Fitting a minibinder to an E. coli response regulator

A surface that mixes charged side chains with small greasy patches poses an awkward chemical problem. A binder must cover the nonpolar spots while offering a partner to each polar group it takes away from water. Here the surface belongs to a two-component system response regulator from Escherichia coli, and the binder is a helical protein of 76 residues.

Target sequence: MVAIEVPALRQRREDIPLLADYFLQRFAERNRKAVKGFTPQAMDLLIHYDWPGNIRELENAVERAVVLLTGEYISERELPLAIASTSIPLVQSQDIQPLVEVEKEVILAALEKTGGNKTEAARQLGITRKTLLAKLSR

Starting binder: SKEYYRRRIRRLIRRIIRLLRRTGKLSPYVKNYHIRNLRNVYREISSPSISERQLRRTLRELREVYRSFLAWLASQ

Structure prediction before any mutation:
């Protein structure tokens, strides 16, 4: 078997978080920025994009994101439009939905998954049963 | 105090990790990356040399990560 050229990233998506983190650390150091990582939704976008420019495109996207970043976490806002536009939802706006409603929706989804078991839903969410009930009664 | 902020950051990290493990909306590769990353943050904030200002910044940033992650999950 001949040593294989680097296969397309879309065929090795499990490597994307490791490669992205590698580039992040290197560019954060070069730019002297205290970058702690990616948000979950940003990494989800990276995993699902097809990367037509393969590793070079990923490297460039991460470098650009580090240059643009003002906080500690790269979000979808720092990613190129081509990558961000593969997002199934347009998560650009959440300014209408208050945080308490978002928490309630997550709690209701957990209850559905646990068949209405409030104790188990609370455990899965990392809160007490008392806290879960308080958030629902709101 | 530094320990006040450490306690709150650790609690928030545990909450985010529990949410990551339970959600079906992220691939295992994304989940594993974030759990590893959050464990690194947990170690970093425990350092005696970290300033209270850095701890406050980290707490603020993690709260935003949590809030935006919740909003994203609700939108899926």
């Amino acid at each position: 078997m001949v040593a294989i050229e680097v296969p397309a990233l879309r065929q090795r998506r499990e490597d994307i978080p490791l490669l992205a983190d590698y580039f992040l650390q290197r560019f954060a150091e070069r730019n002297r920025k205290a970058v702690k990582g990616f948000t979950p939704q940003a990494m989800d976008l990276l995993i699902h994009y097809d990367w037509p420019g393969n590793i070079r495109e990923l490297e460039n996207a991460v470098e650009r994101a580090v240059v643009l970043l003002t906080g500690e976490y790269i979000s979808e806002r720092e990613l190129p439009l081509a990558i961000a536009s593969t997002s199934i939802p347009l998560v650009q706006s959440q300014d209408i939905q208050p945080l308490v409603e978002v928490e309630k929706e997550v709690i209701l989804a957990a209850l559905e998954k646990t068949g209405g078991n409030k104790t188990e839903a609370a455990r899965q969410l990392g809160i007490t049963r008392k806290t879960l009930l308080a958030k629902l009664s709101r | 105090s530094k320990e006040y902020y450490r306690r709150r950051i650790r609690r928030l990290i545990r909450r985010i990790i529990r949410l990551l493990r339970r959600t079906g909306k992220l691939s295992p590769y994304v989940k594993n990356y974030h759990i590893r990353n959050l464990r690194n943050v947990y170690r970093e904030i425990s350092s005696p040399s970290i300033s209270e200002r850095q701890l406050r910044r980290t707490l603020r940033e993690l709260r935003e990560v949590y809030r935006s992650f919740l909003a994203w999950l609700a939108s899926q």

Every structure and outcome here is computed, and none is a laboratory measurement. Each variant is built on the running best and compared with it.

Variant 1 changes binder Glu61 to Ile and Val65 to Met. Both original residues touch target Tyr73, and Glu61 also lies against Gly71 and Glu72, hydrogen bonding to the latter's backbone. Should the binder carry this pair, its predicted affinity will fall sharply. No reliable pose emerges. Isoleucine's side chain cannot hydrogen bond, which may contribute.

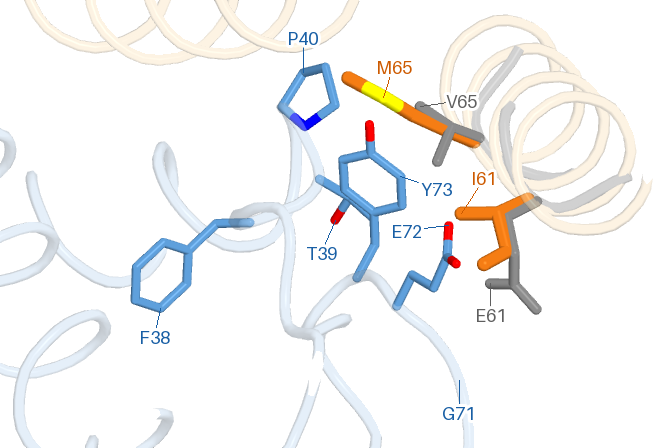
Binder Glu61 to Ile and Val65 to Met near target Gly71, Glu72 and Tyr73, with old side chains gray, new ones orange and target residues blue. Here and below, any dashes link polar atoms that lie close in one sampled model; some don't hold up in repeat predictions, and the text doesn't count them.

Variant 2 changes binder Tyr29 to Trp, His34 to Asn and Ser47 to Lys. Tyr29 rests on target Glu14, His34 bonds to the target's Phe38 backbone beside Thr39 and Pro40, and Ser47 has no steady partner. The modeled complex suggests much looser binding, with no dependable placement. Tryptophan may be too bulky here.

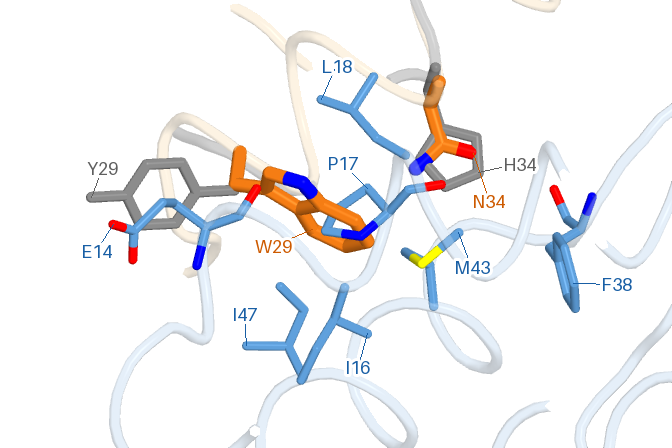
Binder Tyr29 to Trp and His34 to Asn near target Glu14, Phe38 and Ile47.

Variant 3 changes binder Tyr29 to Leu, His34 to Asn and Asn37 to Gln. The first two contact target Glu14 and the Phe38 region, while Asn37 bonds to the target's Lys36 backbone. This binder is predicted to far outperform the starting design and becomes the running best, with all three changes. The pose shifts: Leu29 reaches target Ile47 as well as Glu14, Asn34 keeps the Phe38 bond, and Gln37 only grazes the target. Leucine's nonpolar fit is a plausible gain, though it is not tested alone.

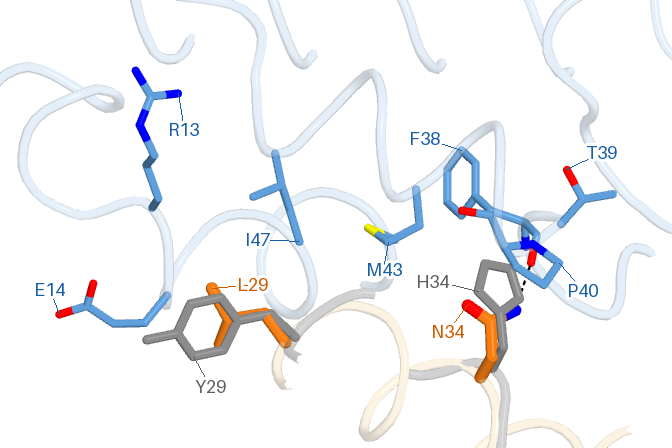
Binder Tyr29 to Leu and His34 to Asn near target Glu14, Phe38, Pro40 and Ile47.

Variant 4 changes binder Glu44 to Arg and Glu61 to Asp. Glu44 forms a salt bridge with target Lys36, and Glu61 lines the target's Gly71 to Tyr73 loop. With these changes, predicted affinity holds about steady, and the running best stays. The Lys36 bridge goes, while Asp61 keeps the backbone bond but sits near target Glu72's like charge. A new bridge from binder Arg15 to target Glu103 may compensate.

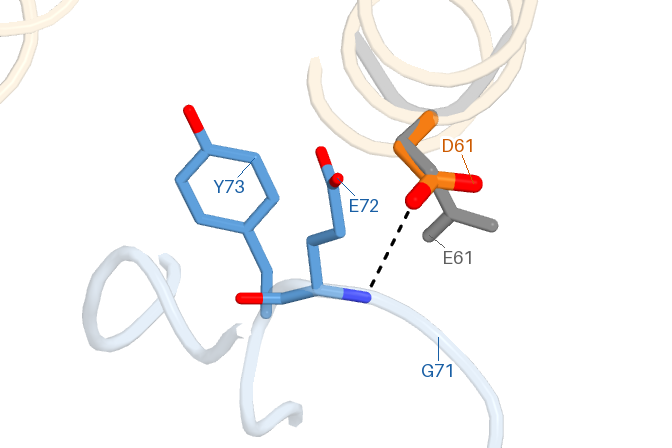
Binder Glu61 to Asp beside target Gly71, Glu72 and Tyr73.

Variant 5 changes binder Leu26 to Val, Tyr33 to Ile and Glu44 to Ala. Leu26 touches target Asp44, and Glu44 pairs with target Lys36. Tyr33 nestles among target Pro17, Asp21, Phe38 and Met43, bonding to the Phe38 backbone. Modeling suggests far weaker binding and yields no trustworthy pose. Losing the well-connected tyrosine is a likely cost.

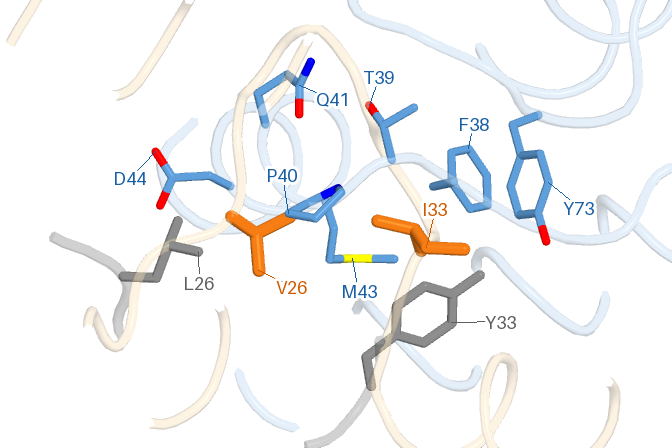
Binder Tyr33 to Ile and Leu26 to Val near target Phe38, Met43 and Asp44.

Variant 6 changes binder Leu62 to Pro and Leu70 to Phe. Leu62 leans on target Tyr73, while Leu70 brushes target Val102, Glu103 and Val106. The computed result falls far below the running best, without a settled pose. Proline probably disrupts the binder's third helix.

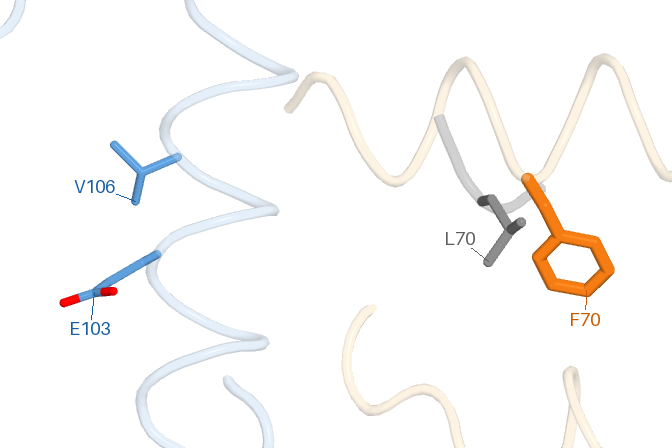
Binder Leu70 to Phe near target Glu103 and Val106.

Variant 7 changes binder Gln54 to Arg and Phe69 to Ile. Gln54 has no lasting contact, and Phe69 covers target Pro40. Given both changes, expected affinity drops steeply. Arg54 gains a salt bridge to target Glu72 and Ile69 still meets Pro40, but binder Ser68 loses its bond to target Gln41. A broad ring may suit proline's surface better than a branched chain.

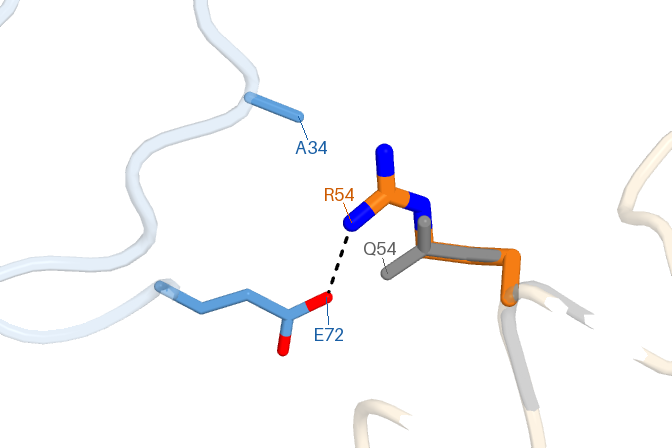
Binder Gln54 to Arg near target Ala34 and Glu72.

Variant 8 changes binder Leu20 to Gln, Arg22 to Tyr and Glu64 to Gln. Leu20 sits against target Pro40, Arg22 skims target Arg123 and Gly126, and Glu64 holds no steady contact. The modeled complex points to much looser binding. Tyr22 finds target Ala110 and Lys113, but Gln20 leaves Pro40, Gln64 stays unengaged, and binder Asn34 loses its backbone bond. Those central losses may outweigh the gain at the edge.

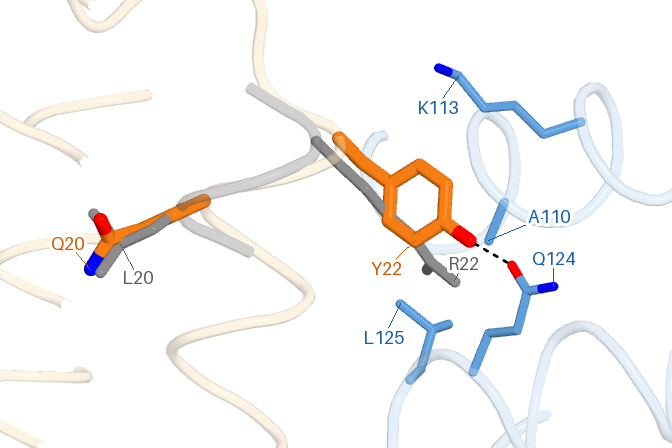
Binder Arg22 to Tyr and Leu20 to Gln, with target Ala110, Lys113, Gln124 and Leu125.

Variant 9 changes binder Arg57 to Glu, Thr58 to Val and Glu61 to Lys. Arg57 pairs with target Glu72 and bonds to the Thr70 backbone, Thr58 grazes target Lys36 and Glu72, and Glu61 bonds to the target's Glu72 backbone. The binder is predicted to trail the running best badly, and no clear pose forms. Glu57 would likely turn attraction to Glu72 into repulsion.

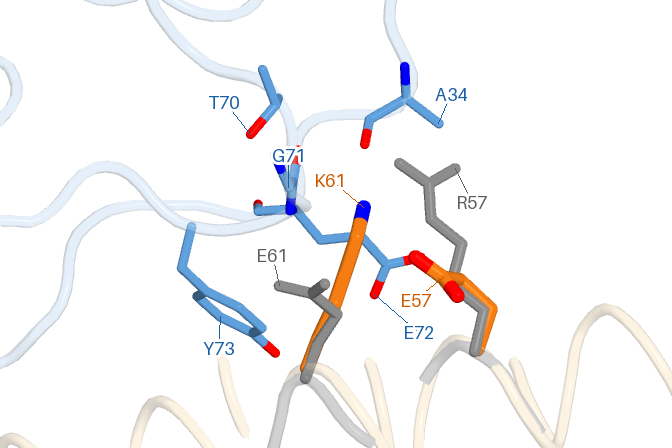
Binder Glu61 to Lys and Arg57 to Glu near target Thr70, Glu72 and Tyr73.

Variant 10 changes binder Tyr33, which fits between target Pro17, Asp21, Phe38 and Met43, to Met, and the unengaged Glu64 to Asp. Should the binder carry both, predicted affinity will plunge. Its placement is uncertain. Methionine offers neither ring nor hydroxyl, making it the likelier cause.

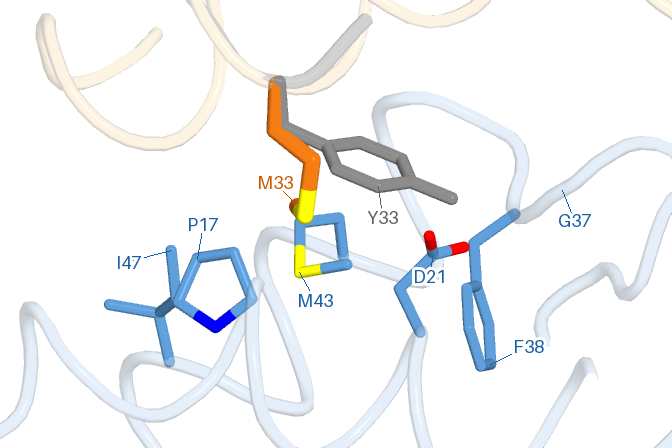
Binder Tyr33 to Met among target Pro17, Asp21, Phe38 and Met43.

Variant 11 changes binder Leu29 to Ser and Ala74 to Val. Leu29 contacts target Glu14 and Ile47, while Ala74 just reaches target Val106. Modeling indicates much weaker binding, with no convincing pose. Serine is probably too small and polar to cover Ile47.

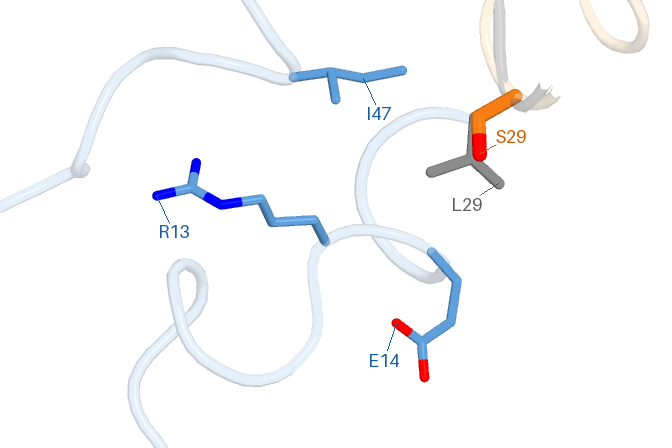
Binder Leu29 to Ser near target Arg13, Glu14 and Ile47.

Variant 12 changes binder Leu29 to Phe, Tyr33 to Phe and Arg67 to Lys. The originals touch target Glu14 and Ile47, the Phe38 pocket, and Leu99, respectively. The prediction puts this binder far behind the running best and cannot place it reliably. Phe33 lacks the hydroxyl for the backbone bond, and a ring at 29 may again fit poorly.

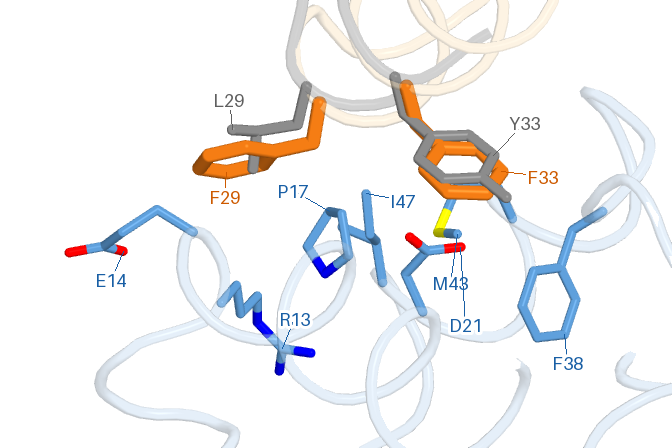
Binder Tyr33 to Phe and Leu29 to Phe near target Glu14, Pro17, Phe38 and Ile47.

Variant 13 changes binder Leu19 to Arg and Glu61 to Ile. Leu19 lightly touches target Leu125, and Glu61 bonds to the target's Glu72 backbone. With this pair, predicted affinity falls. The pose shifts, Arg19 finds no partner, and binder Leu62 leaves target Tyr73. Ile61 still meets target Glu72 and Tyr73 but makes no hydrogen bond, which may explain part of the decline.

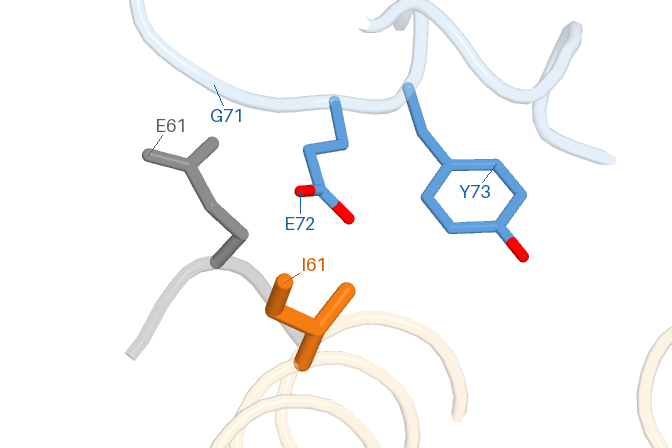
Binder Glu61 to Ile beside target Gly71, Glu72 and Tyr73.

Variant 14 changes binder Leu26 to Phe, Val65 to Ala and Phe69 to Ala. The originals rest on target Asp44, Tyr73 and Pro40, respectively. The model suggests greatly loosened binding and gives no firm pose. The alanines probably leave nonpolar surface uncovered.

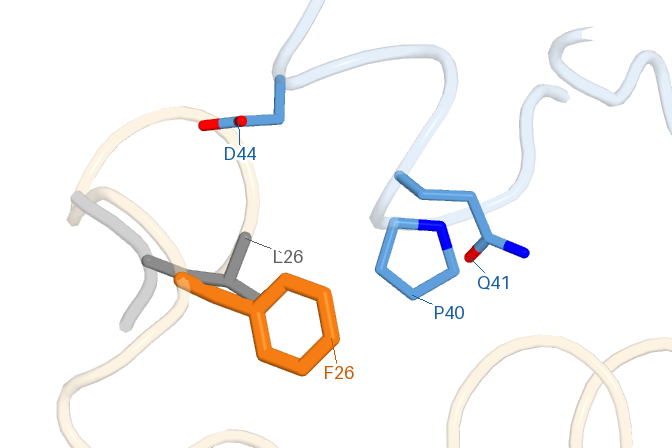
Binder Leu26 to Phe near target Pro40, Gln41 and Asp44.

Variant 15 changes binder Gln37 to Asn and Arg67 to Tyr. Gln37 skims target Asp21 and Lys36, and Arg67 lies along target Leu99. This binder is computed to underperform the running best by a wide margin. Asn37 only grazes target Lys36 and Gly37, while Tyr67 spreads across target Leu99, Val102 and Glu103. These contacts do not explain the drop.

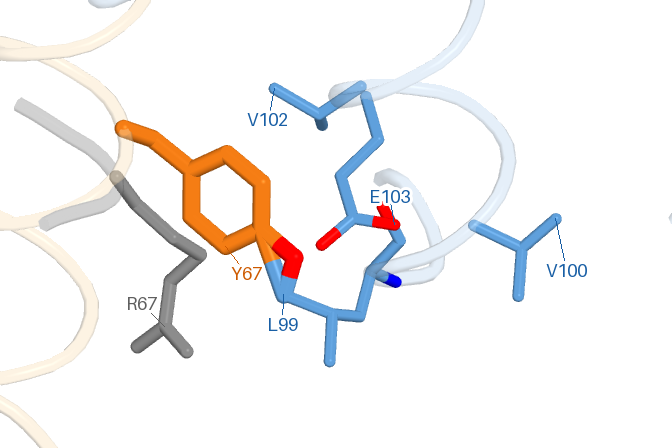
Binder Arg67 to Tyr near target Leu99, Val102 and Glu103.

Variant 16 changes binder Arg18 to Tyr, Tyr33 to Met and Phe69 to Leu. Arg18 brushes target Gly126, Tyr33 bonds to the target's Phe38 backbone, and Phe69 covers target Pro40. Carrying all three, the binder has far lower predicted affinity and no dependable pose. Removing both rings probably undermines the center of the interface.

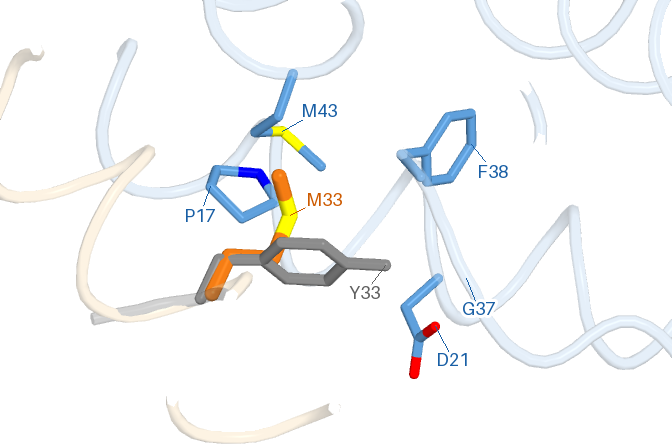
Binder Tyr33 to Met near target Pro17, Asp21, Phe38 and Met43.

Variant 17 changes binder Gln37, in light contact with target Asp21 and Lys36, to Asn, and the unengaged Glu64 to Lys. The modeled complex suggests tighter binding, and both changes enter the running best. Asn37 regains its bond to the target's Lys36 backbone, although binder Glu61 leaves target Tyr73. Lys64 has no steady contact but might help through its charge. The shared Asn37 also makes Tyr67 the likelier problem in variant 15.

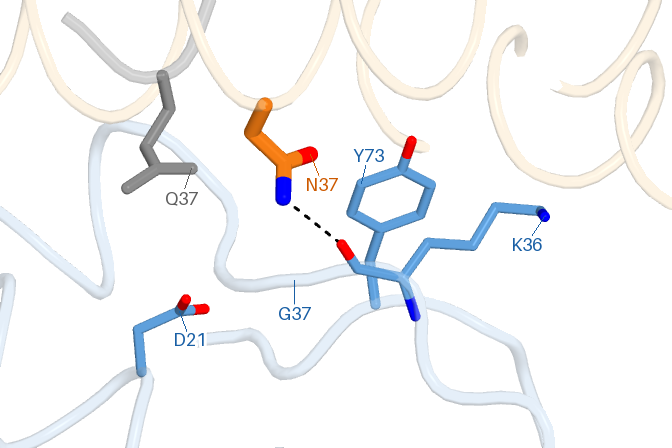
Binder Gln37 to Asn near target Asp21, Lys36 and Gly37.

Variant 18 changes binder Asn34 to Tyr, Lys64 to Arg and Arg67 to Glu. Asn34 bonds to the target's Phe38 backbone, Lys64 is unengaged, and Arg67 touches target Leu99 and Val102. The binder is predicted to fall well short of the running best. Tyr34 touches target Phe38, Thr39, Pro40 and Tyr73 but forfeits the bond. Arg64 and Glu67 lack steady contacts, and binder Tyr66 releases target Leu99 and Glu103. The added packing apparently cannot repay these losses.

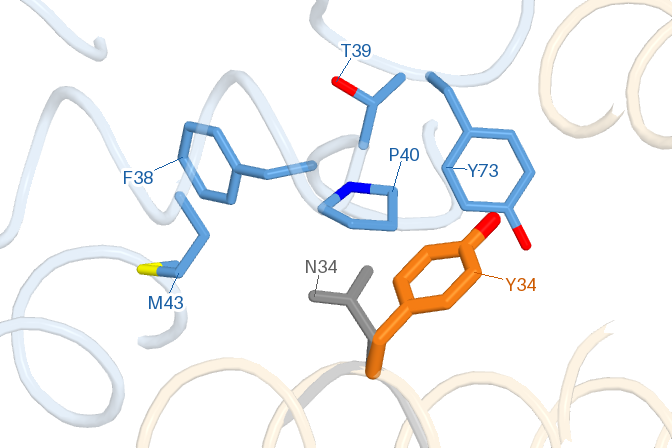
Binder Asn34 to Tyr near target Phe38, Thr39, Pro40 and Tyr73.

The overall best is variant 17, predicted to bind far better than the start, with a confidently modeled interface. Its net changes are Tyr29 to Leu, His34 to Asn and Glu64 to Lys.

Final binder: SKEYYRRRIRRLIRRIIRLLRRTGKLSPLVKNYNIRNLRNVYREISSPSISERQLRRTLRELRKVYRSFLAWLASQ

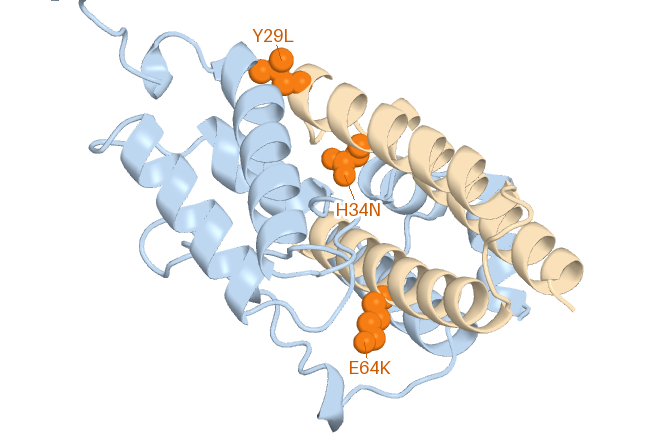
The final complex, with the target pale blue, the binder pale orange and side chains that differ from the start as orange spheres.

Because the changes come in groups, what this target wants is an inference. The predictions favor binder side chains that hydrogen bond to its backbone: Tyr33 and Asn34 to target Phe38, Asn37 to Lys36, and an acid at 61 to Glu72. Around these, they favor binder Leu29 against target Ile47, Leu20 and Phe69 over Pro40, and Leu62 and Val65 on Tyr73. They also favor keeping binder Arg57 opposite target Glu72 and Arg67 along Leu99, with lysine at 64.

They disfavor replacing binder Tyr33, putting a ring or serine at 29, shrinking Phe69, placing proline in the third helix, and trading a backbone hydrogen bond for extra packing.